The target is an alkyl hydroperoxide reductase/thiol specific antioxidant/Mal allergen protein from Saprospira, and the binder is a 72-residue minibinder.

Target sequence: MQVDPEILEAIYTQKDENLLELSQKQPVLLIFLRHFGCTFCKQTMSDLSKVRAEIEGQGILPIIIHMAQEELATKRLSNFKLPDIGHVSDPDLSLYAYFGLKKGTFSQLYGLKVFVGGMKALAEGFSLPSISKEYGNISQMPGVFILEAGEIKLAFIHSFAAERADYLKIIAEYLALEEK

Starting binder sequence: SDEEIKELAEEVFELIEELPKGGGATREGVRRTRRVRLKILIAKKRGDYSLLKQLRERQKRAFRRNRREASD

Structure prediction before any mutation:
């Protein structure tokens, strides 16, 4: 699906790079987070930090979309071993809506799968969720997209808040499509 | 209509460009301008006339506030 180039050109990372130009240079892995107080966002950042070098080594650029203020996000991402990763602040959720990411239903946010996922996160050492207006909207669902030269090539839409994305699997699927 | 949407969006873009450079030249000002521009573009693409009118009124109020502060 082609994204409007005028809109992509208007989306900037904290490094003052726009998404259109970035996606023209190499495939971009767009990672939309839930709010920063979310335990599952902490898992996402930790998971991403472990595979970032492999993602970039395959010529794919990870970019994080989030709801927080730019400076807060820069600090938190650095604390999760993601220094200098590109990110875009979207506090009014305009990009989430534009990419078709919705607010979660009660089951998607608070159901048994989310409870089990939360218990697993605690067992892995992640802290309990916190809520602050600086962290963003607590009902917004996350998502992952691969963007290439202004086109969405692949999308992973989470079925529930605790569902973990397998970034290397997503990339492997993308690379398999490009071989055809 | 599509023409009314385009004209309203252009009006809001012009209001953004007329804001005093003091606020627009700072890092915060640059980020604010980018965010508003993005919202206008999305509203224009979606044909959201109501949102474009709201954005226009917000920019007009910001412009008047800046002029009062500069006069003091």

Both the complexes and the binding outcomes described here are computed from models of target and binder together; none of them has been measured.

The first mutant carries p.Gly22Val, near the end of the binder's helix 1. It is predicted to leave binding about where it was. Gly22 has no steady contact with the target, and neither does the valine that replaces it. The added bulk probably sits too far from the interface to matter. The starting design remains the baseline.

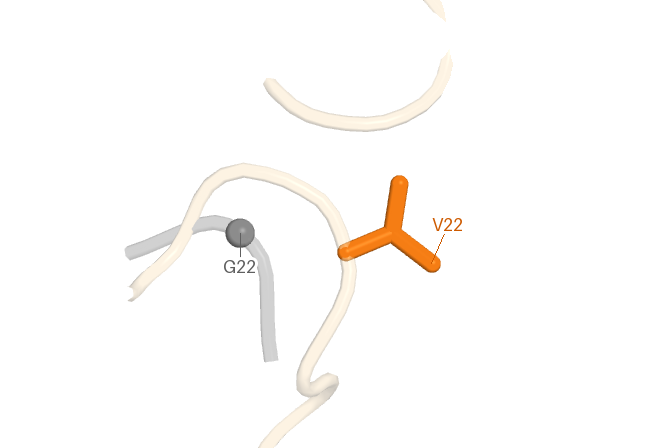
p.Gly22Val, with the old side chain in gray and the new one in orange; target residues would be blue, but none is close enough to be drawn. Only one of the repeated predictions is pictured each time, with dashes for its possible hydrogen bonds; the description keeps to bonds found in a majority of the models.

Next comes p.Arg27Glu + p.Arg31Met + p.Arg34Lys + p.Leu38Asp, four changes along helix 2. This mutant is predicted to impair binding severely. In the baseline, Arg27 forms salt bridges with the target's Asp16 and Glu70, and its side chain hydrogen-bonds to the backbone of Gln14. Arg31 pairs with Glu70 and Glu71, Arg34 pairs with Asp16 while resting against Tyr12, and Leu38 sits against Ile11 and Leu95. The mutant's modelled pose is too uncertain to show what replaces these contacts. A likely problem is the new negative charge, since Glu27 would face acidic residues and Asp38 would face greasy ones, but the four effects can't be separated. The baseline is unchanged.

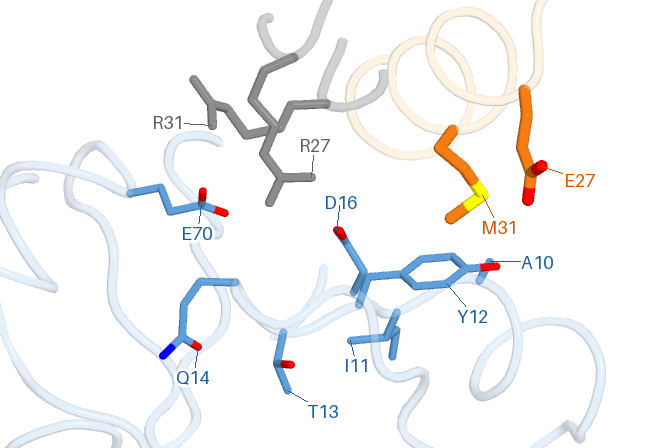
p.Arg27Glu and p.Arg31Met laid onto the earlier design's pose, near target residues Tyr12, Gln14, Asp16 and Glu70.

The following mutant makes a single change at one of those positions, p.Arg31Ser. It is predicted to improve binding, and it becomes the new baseline. The arginine's salt bridges with Glu70 and Glu71 disappear, though the small serine still touches Glu70. Elsewhere on the binder, Arg34 now also touches the target's Asp16, and Lys45 trades its contact with Ile7 for a salt bridge with Glu6. Ile42 loses its contact with Ser94. Giving up two charge pairs would not normally look like a gain, and the contacts don't fully explain why it does here.

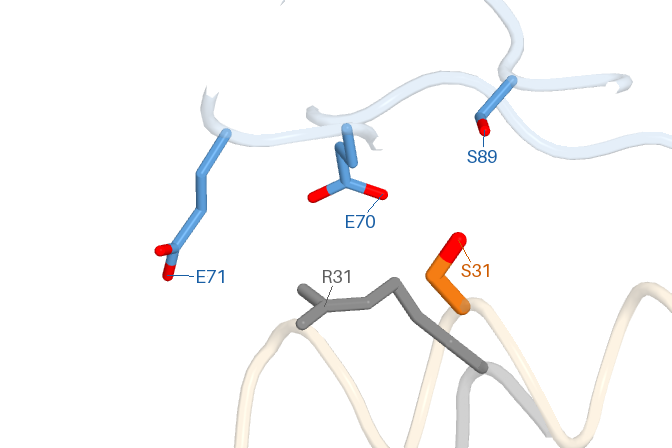
p.Arg31Ser, near target residues Ser89, Glu70 and Glu71.

Now p.Leu38Val + p.Lys44Arg + p.Ala62Arg is built on that design. Binding is again predicted to improve, so this mutant takes over as the baseline. Position 38 stays greasy: where leucine touched the target's Ile11 and Leu95, valine touches Ala10 and Ile11. Lys44 had no steady contact, whereas Arg44 forms a salt bridge with Glu6, taking over from Lys45, which lets go of that residue. Arg62, in helix 3, doesn't reach the target. A positive charge opposite Glu6 is chemically sensible, but Lys45 already supplied one, and the three changes were not tested apart.

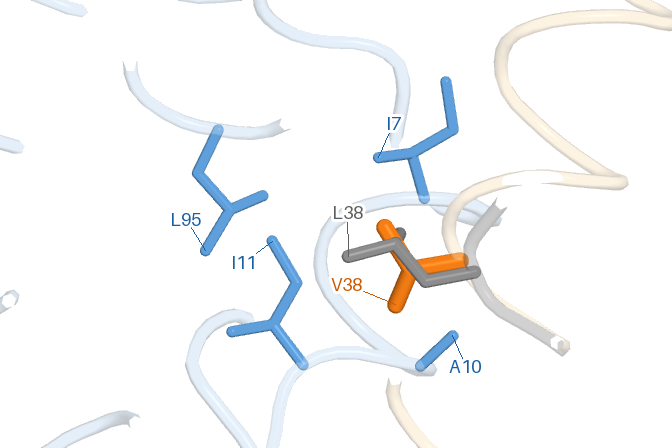
p.Leu38Val, near target residues Ile7, Ala10, Ile11 and Leu95.

The mutant p.Glu28Ile + p.Arg34Lys + p.Arg35Ser + p.Leu41Phe again changes only helix 2. It is predicted to impair binding by a large margin. Before the changes, Glu28 hydrogen-bonds through its side chain to the backbone of the target's Glu71, although the two like charges also lie close together. Arg34 holds Asp16 and Tyr12, Arg35 rests on Pro91, and Leu41 lies against Glu6 and Ile7. No trustworthy pose emerges for the mutant, so the fate of each contact is unknown. One plausible contributor is the isoleucine, whose side chain cannot form the hydrogen bond that Glu28 made. The baseline stands.

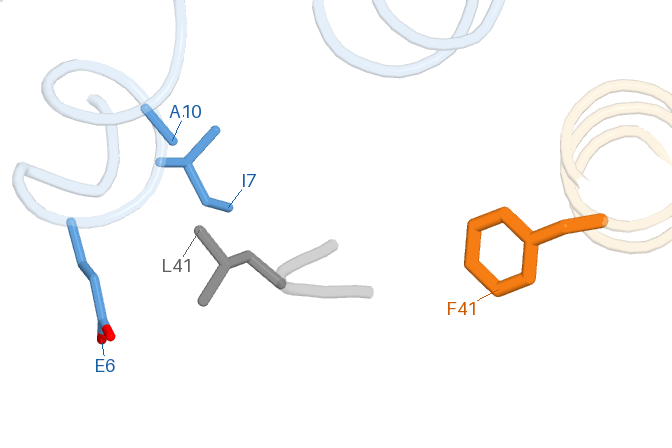
p.Leu41Phe laid onto the earlier design's pose, near target residues Glu6, Ile7 and Ala10.

With p.Leu51Lys, attention moves to helix 3. Predicted binding is essentially unchanged. Neither leucine nor lysine at this position has a steady contact with the target. Arg35 picks up a hydrogen bond to the target's Ser89 in this model, but that does not shift the prediction noticeably. Swapping a greasy side chain for a charged one seems to be tolerated here because the site lies away from the interface. The baseline is kept.

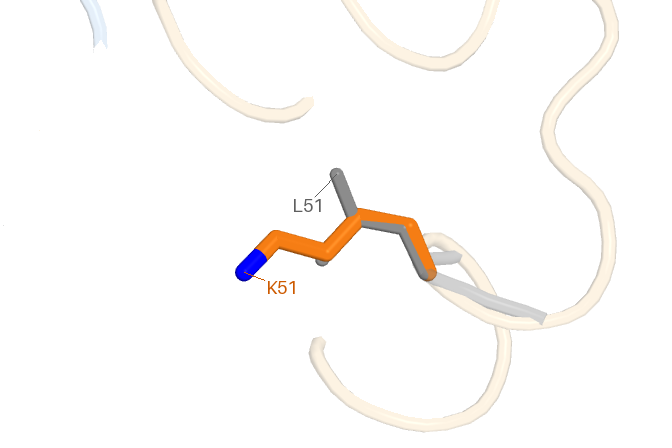
p.Leu51Lys, with no target residue close enough to be drawn.

Another helix 2 combination is p.Arg35Met + p.Ile42Tyr + p.Lys45Arg. The prediction is a large loss of binding. Met35 leaves Pro91 and touches the target's Asp90 and Leu95 instead. Tyr42 keeps the isoleucine's contacts with Ile7 and Tyr98, and Arg45 keeps the lysine's salt bridge with Asp4. Lys39 even gains a contact with Asp92. On contacts alone this interface looks well preserved, so they do not explain the drop. The baseline does not move.

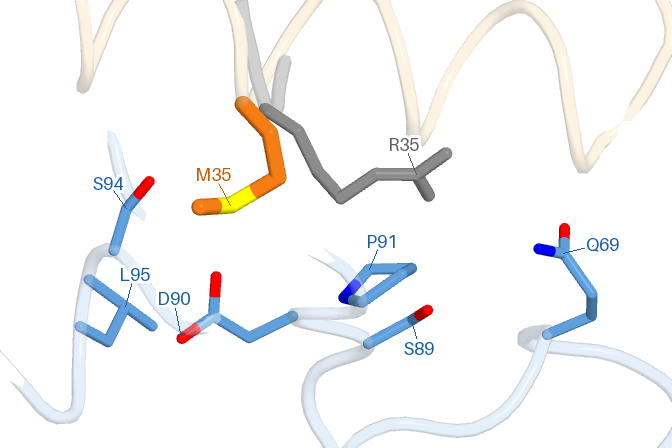
p.Arg35Met, near target residues Ser89, Asp90, Pro91 and Leu95.

Then p.Arg27Glu + p.Ile42Ser + p.Lys45Arg is tried. This mutant, too, is predicted to bind far worse than the baseline, which carries on. Arg27 had been bridging Asp16 and Glu70, Ile42 had been sitting against Ile7 and Tyr98, and Lys45 had been paired with Asp4. The modelled pose is not reliable enough to say what the new side chains touch. Reversing the charge at position 27, opposite two acidic residues, is a probable source of trouble, although the small, polar Ser42 may contribute as well.

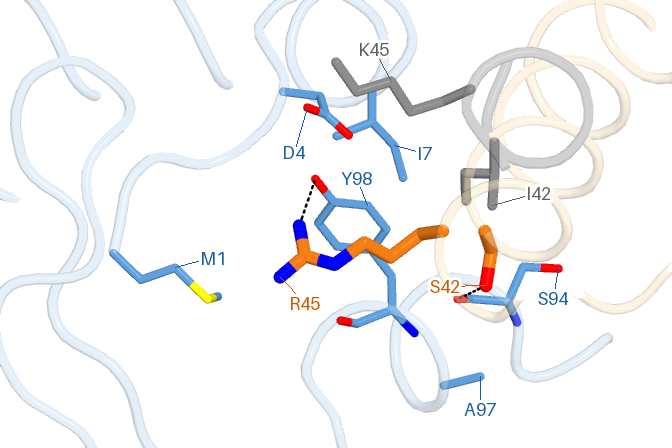
p.Ile42Ser and p.Lys45Arg, near target residues Asp4, Ile7, Ser94 and Tyr98.

The mutant p.Arg34Asn + p.Arg35Lys + p.Leu41Phe returns to three positions already changed together once, with different replacements at two of them. It is predicted to impair binding strongly. The baseline's Arg34 pairs with Asp16 and rests on Tyr12, Arg35 touches Pro91, and Leu41 covers Glu6 and Ile7. Again the model settles on no dependable pose. Asparagine is uncharged and cannot form a salt bridge with Asp16, which may be part of the cost. The baseline remains in place.

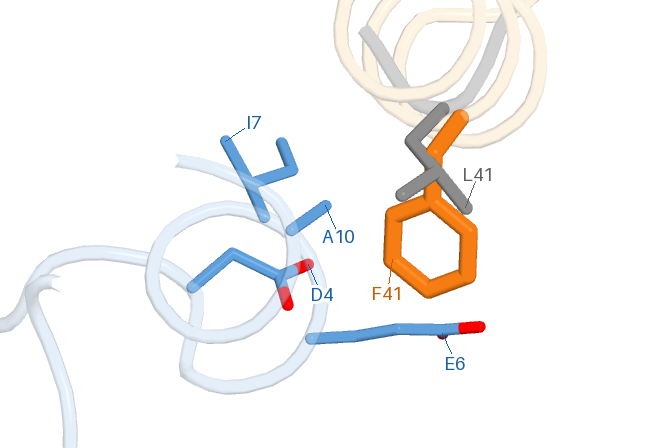
p.Leu41Phe laid onto the earlier design's pose, near target residues Asp4, Glu6, Ile7 and Ala10.

Here p.Ile42Tyr is made alone. Binding is predicted to suffer badly, and the baseline stays. Ile42 is a greasy side chain resting against the target's Ile7 and Tyr98. With tyrosine there, the pose is no longer confident. Tyrosine is larger and carries a polar hydroxyl, so it probably suits this spot less well. Because nothing else differs, this result belongs to position 42, and it suggests that the same change was costly in the earlier combination, even though its contacts looked intact.

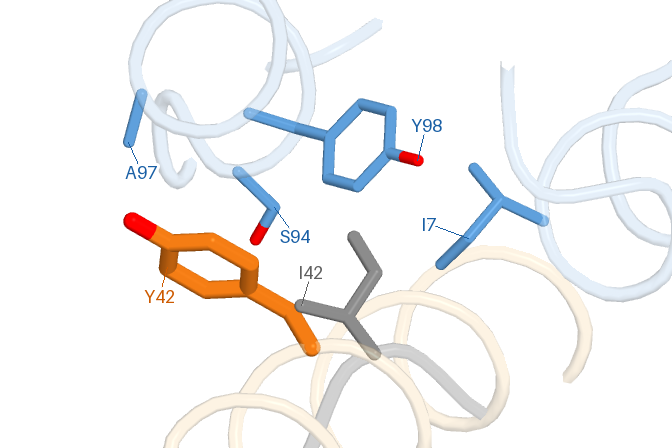
p.Ile42Tyr, near target residues Ile7, Ser94, Ala97 and Tyr98.

Four changes come together in p.Arg27Glu + p.Glu28Tyr + p.Arg35Gln + p.Arg44Gln. The mutant is predicted to impair binding, though less drastically than several before it. Glu27 and Tyr28 have no steady contacts, so the salt bridges to Asp16 and Glu70 and the hydrogen bonds to the backbones of Gln14 and Glu71 are gone. Gln44 also loses the bridge to Glu6. On the other side of the ledger, Gln35 hydrogen-bonds to Ser89 while still touching Pro91, and Arg32 gains a salt bridge with Asp92. The lost charge pairs likely outweigh these gains. The baseline is not replaced.

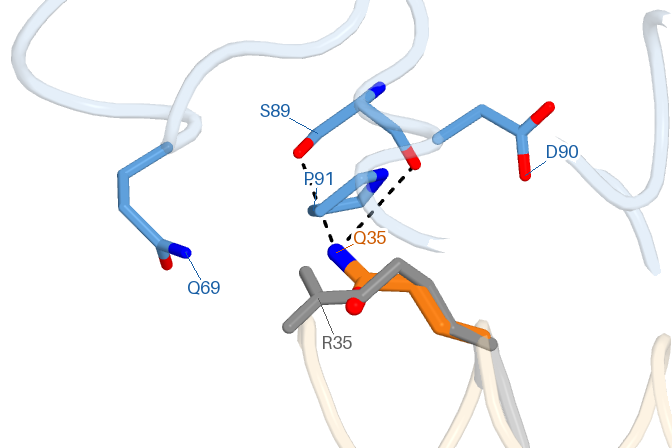
p.Arg35Gln, near target residues Gln69, Ser89, Asp90 and Pro91.

The glutamine reappears in p.Asp2Arg + p.Pro20Leu + p.Arg35Gln + p.Leu51Lys. This mutant is predicted to improve binding and becomes the new baseline. Only position 35 touches the target: Gln35 keeps the arginine's contact with Pro91 and adds a hydrogen bond to Ser89. Arg2 and Leu20 in helix 1 and Lys51 in helix 3 make no steady contact. An uncharged, polar side chain seems a reasonable match for Ser89, but the contribution of the two helix 1 changes is untested, so the gain can't be assigned to glutamine alone.

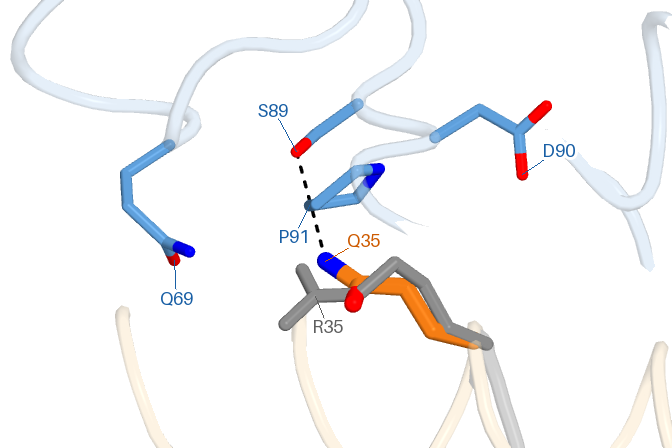
p.Arg35Gln in its new combination, near target residues Gln69, Ser89, Asp90 and Pro91.

Against this new baseline, p.Leu41His is tested by itself. It is predicted to weaken binding greatly. Leu41 lies against the target's Glu6 and Ile7, and the histidine version yields no confident pose. Histidine is more polar than leucine and is probably a poorer partner for Ile7. The baseline holds.

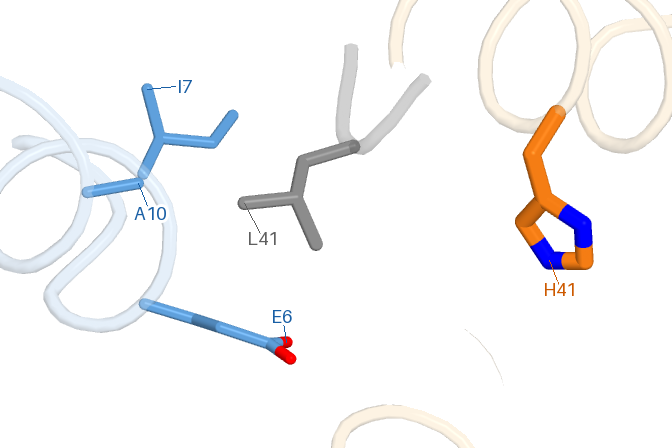
p.Leu41His laid onto the earlier design's pose, near target residues Glu6, Ile7 and Ala10.

The change p.Asp72Gln falls on the binder's last residue, in a loop. Predicted binding stays about the same. Neither side chain has a steady contact with the target, so losing the negative charge here probably has little to act on. The baseline is retained.

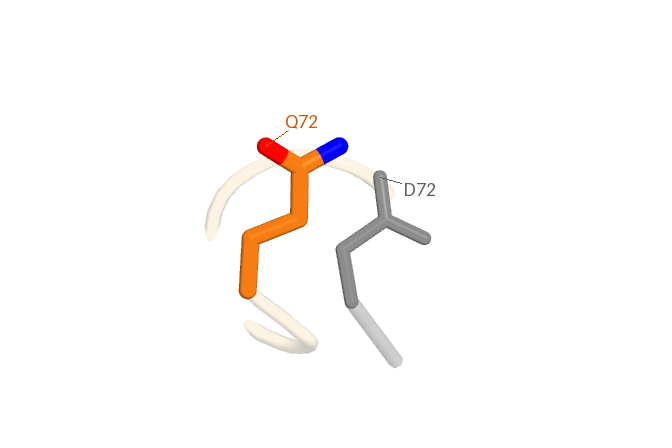
p.Asp72Gln, with no target residue close enough to be drawn.

The mutant p.Ala25Pro + p.Lys39Ala + p.Lys45Asn alters one loop residue and two lysines of helix 2. It is predicted to impair binding, and the baseline is kept. Position 25 has no steady contact before or after. Lys39 had formed a salt bridge with Asp92 and touched Ser94, while Ala39 only grazes both. Asn45 replaces the salt bridge to Asp4 with a hydrogen bond and now rests on Ile7. Gln35, Val38 and Ile42 gain contacts with Ser89, Leu95 and Ser94, respectively. Losing two positive charges that faced acidic residues is the likeliest cost, though the share of each change is unknown.

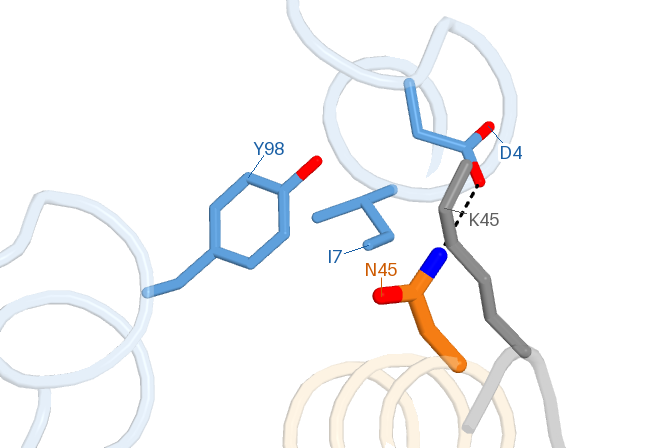
p.Lys45Asn, near target residues Asp4, Ile7 and Tyr98.

The best design overall is therefore the one carrying p.Asp2Arg, p.Pro20Leu, p.Arg31Ser, p.Arg35Gln, p.Leu38Val, p.Lys44Arg, p.Leu51Lys and p.Ala62Arg. It is predicted to bind far better than the starting design, with a confident modelled interface.

Final binder sequence: SREEIKELAEEVFELIEELLKGGGATREGVSRTRQVRVKILIARKRGDYSKLKQLRERQKRRFRRNRREASD

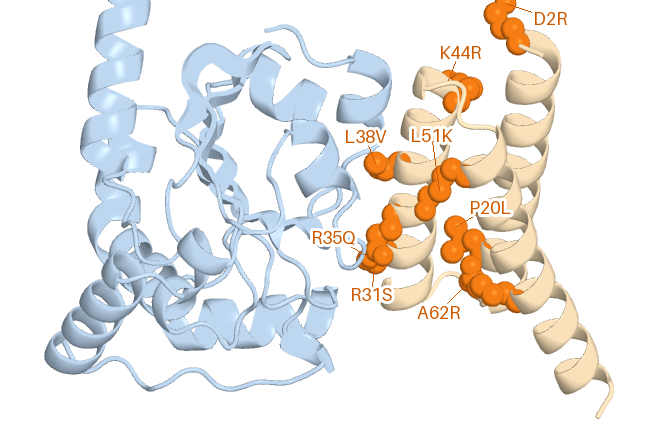
The whole final complex, with the target in pale blue, the binder in pale orange and the side chains that differ from the start shown as orange spheres.

The predictions favor a binder that meets this target with one helix, greasy in the middle and positively charged around it. Positions 38, 41 and 42 form the greasy part, against the target's Ile7, Ala10, Ile11 and Tyr98. Position 42 favors isoleucine: tyrosine alone is costly, and serine appears only in a failing combination. Position 41 favors leucine over histidine, and probably over phenylalanine, which was tested only alongside other changes. Position 38 accepts valine, while aspartate there belongs to a mutant that does badly.

Around that strip, the target's acidic residues call for positive side chains: Arg27 for Asp16 and Glu70, Arg34 for Asp16, Lys39 for Asp92, Arg44 for Glu6 and Lys45 for Asp4. Glutamate at 27 is best avoided, as every mutant carrying it is predicted to bind worse, though always with other changes present. More charge is not always better, however: serine at 31 beats arginine on its own. At 35, glutamine can reach Ser89 and Pro91, but it appears in both a better and a worse mutant, so its support is tentative.

Positions 22, 51 and 72 lie off the interface, and single changes there make little predicted difference. Effort is better spent on the helix that faces the target.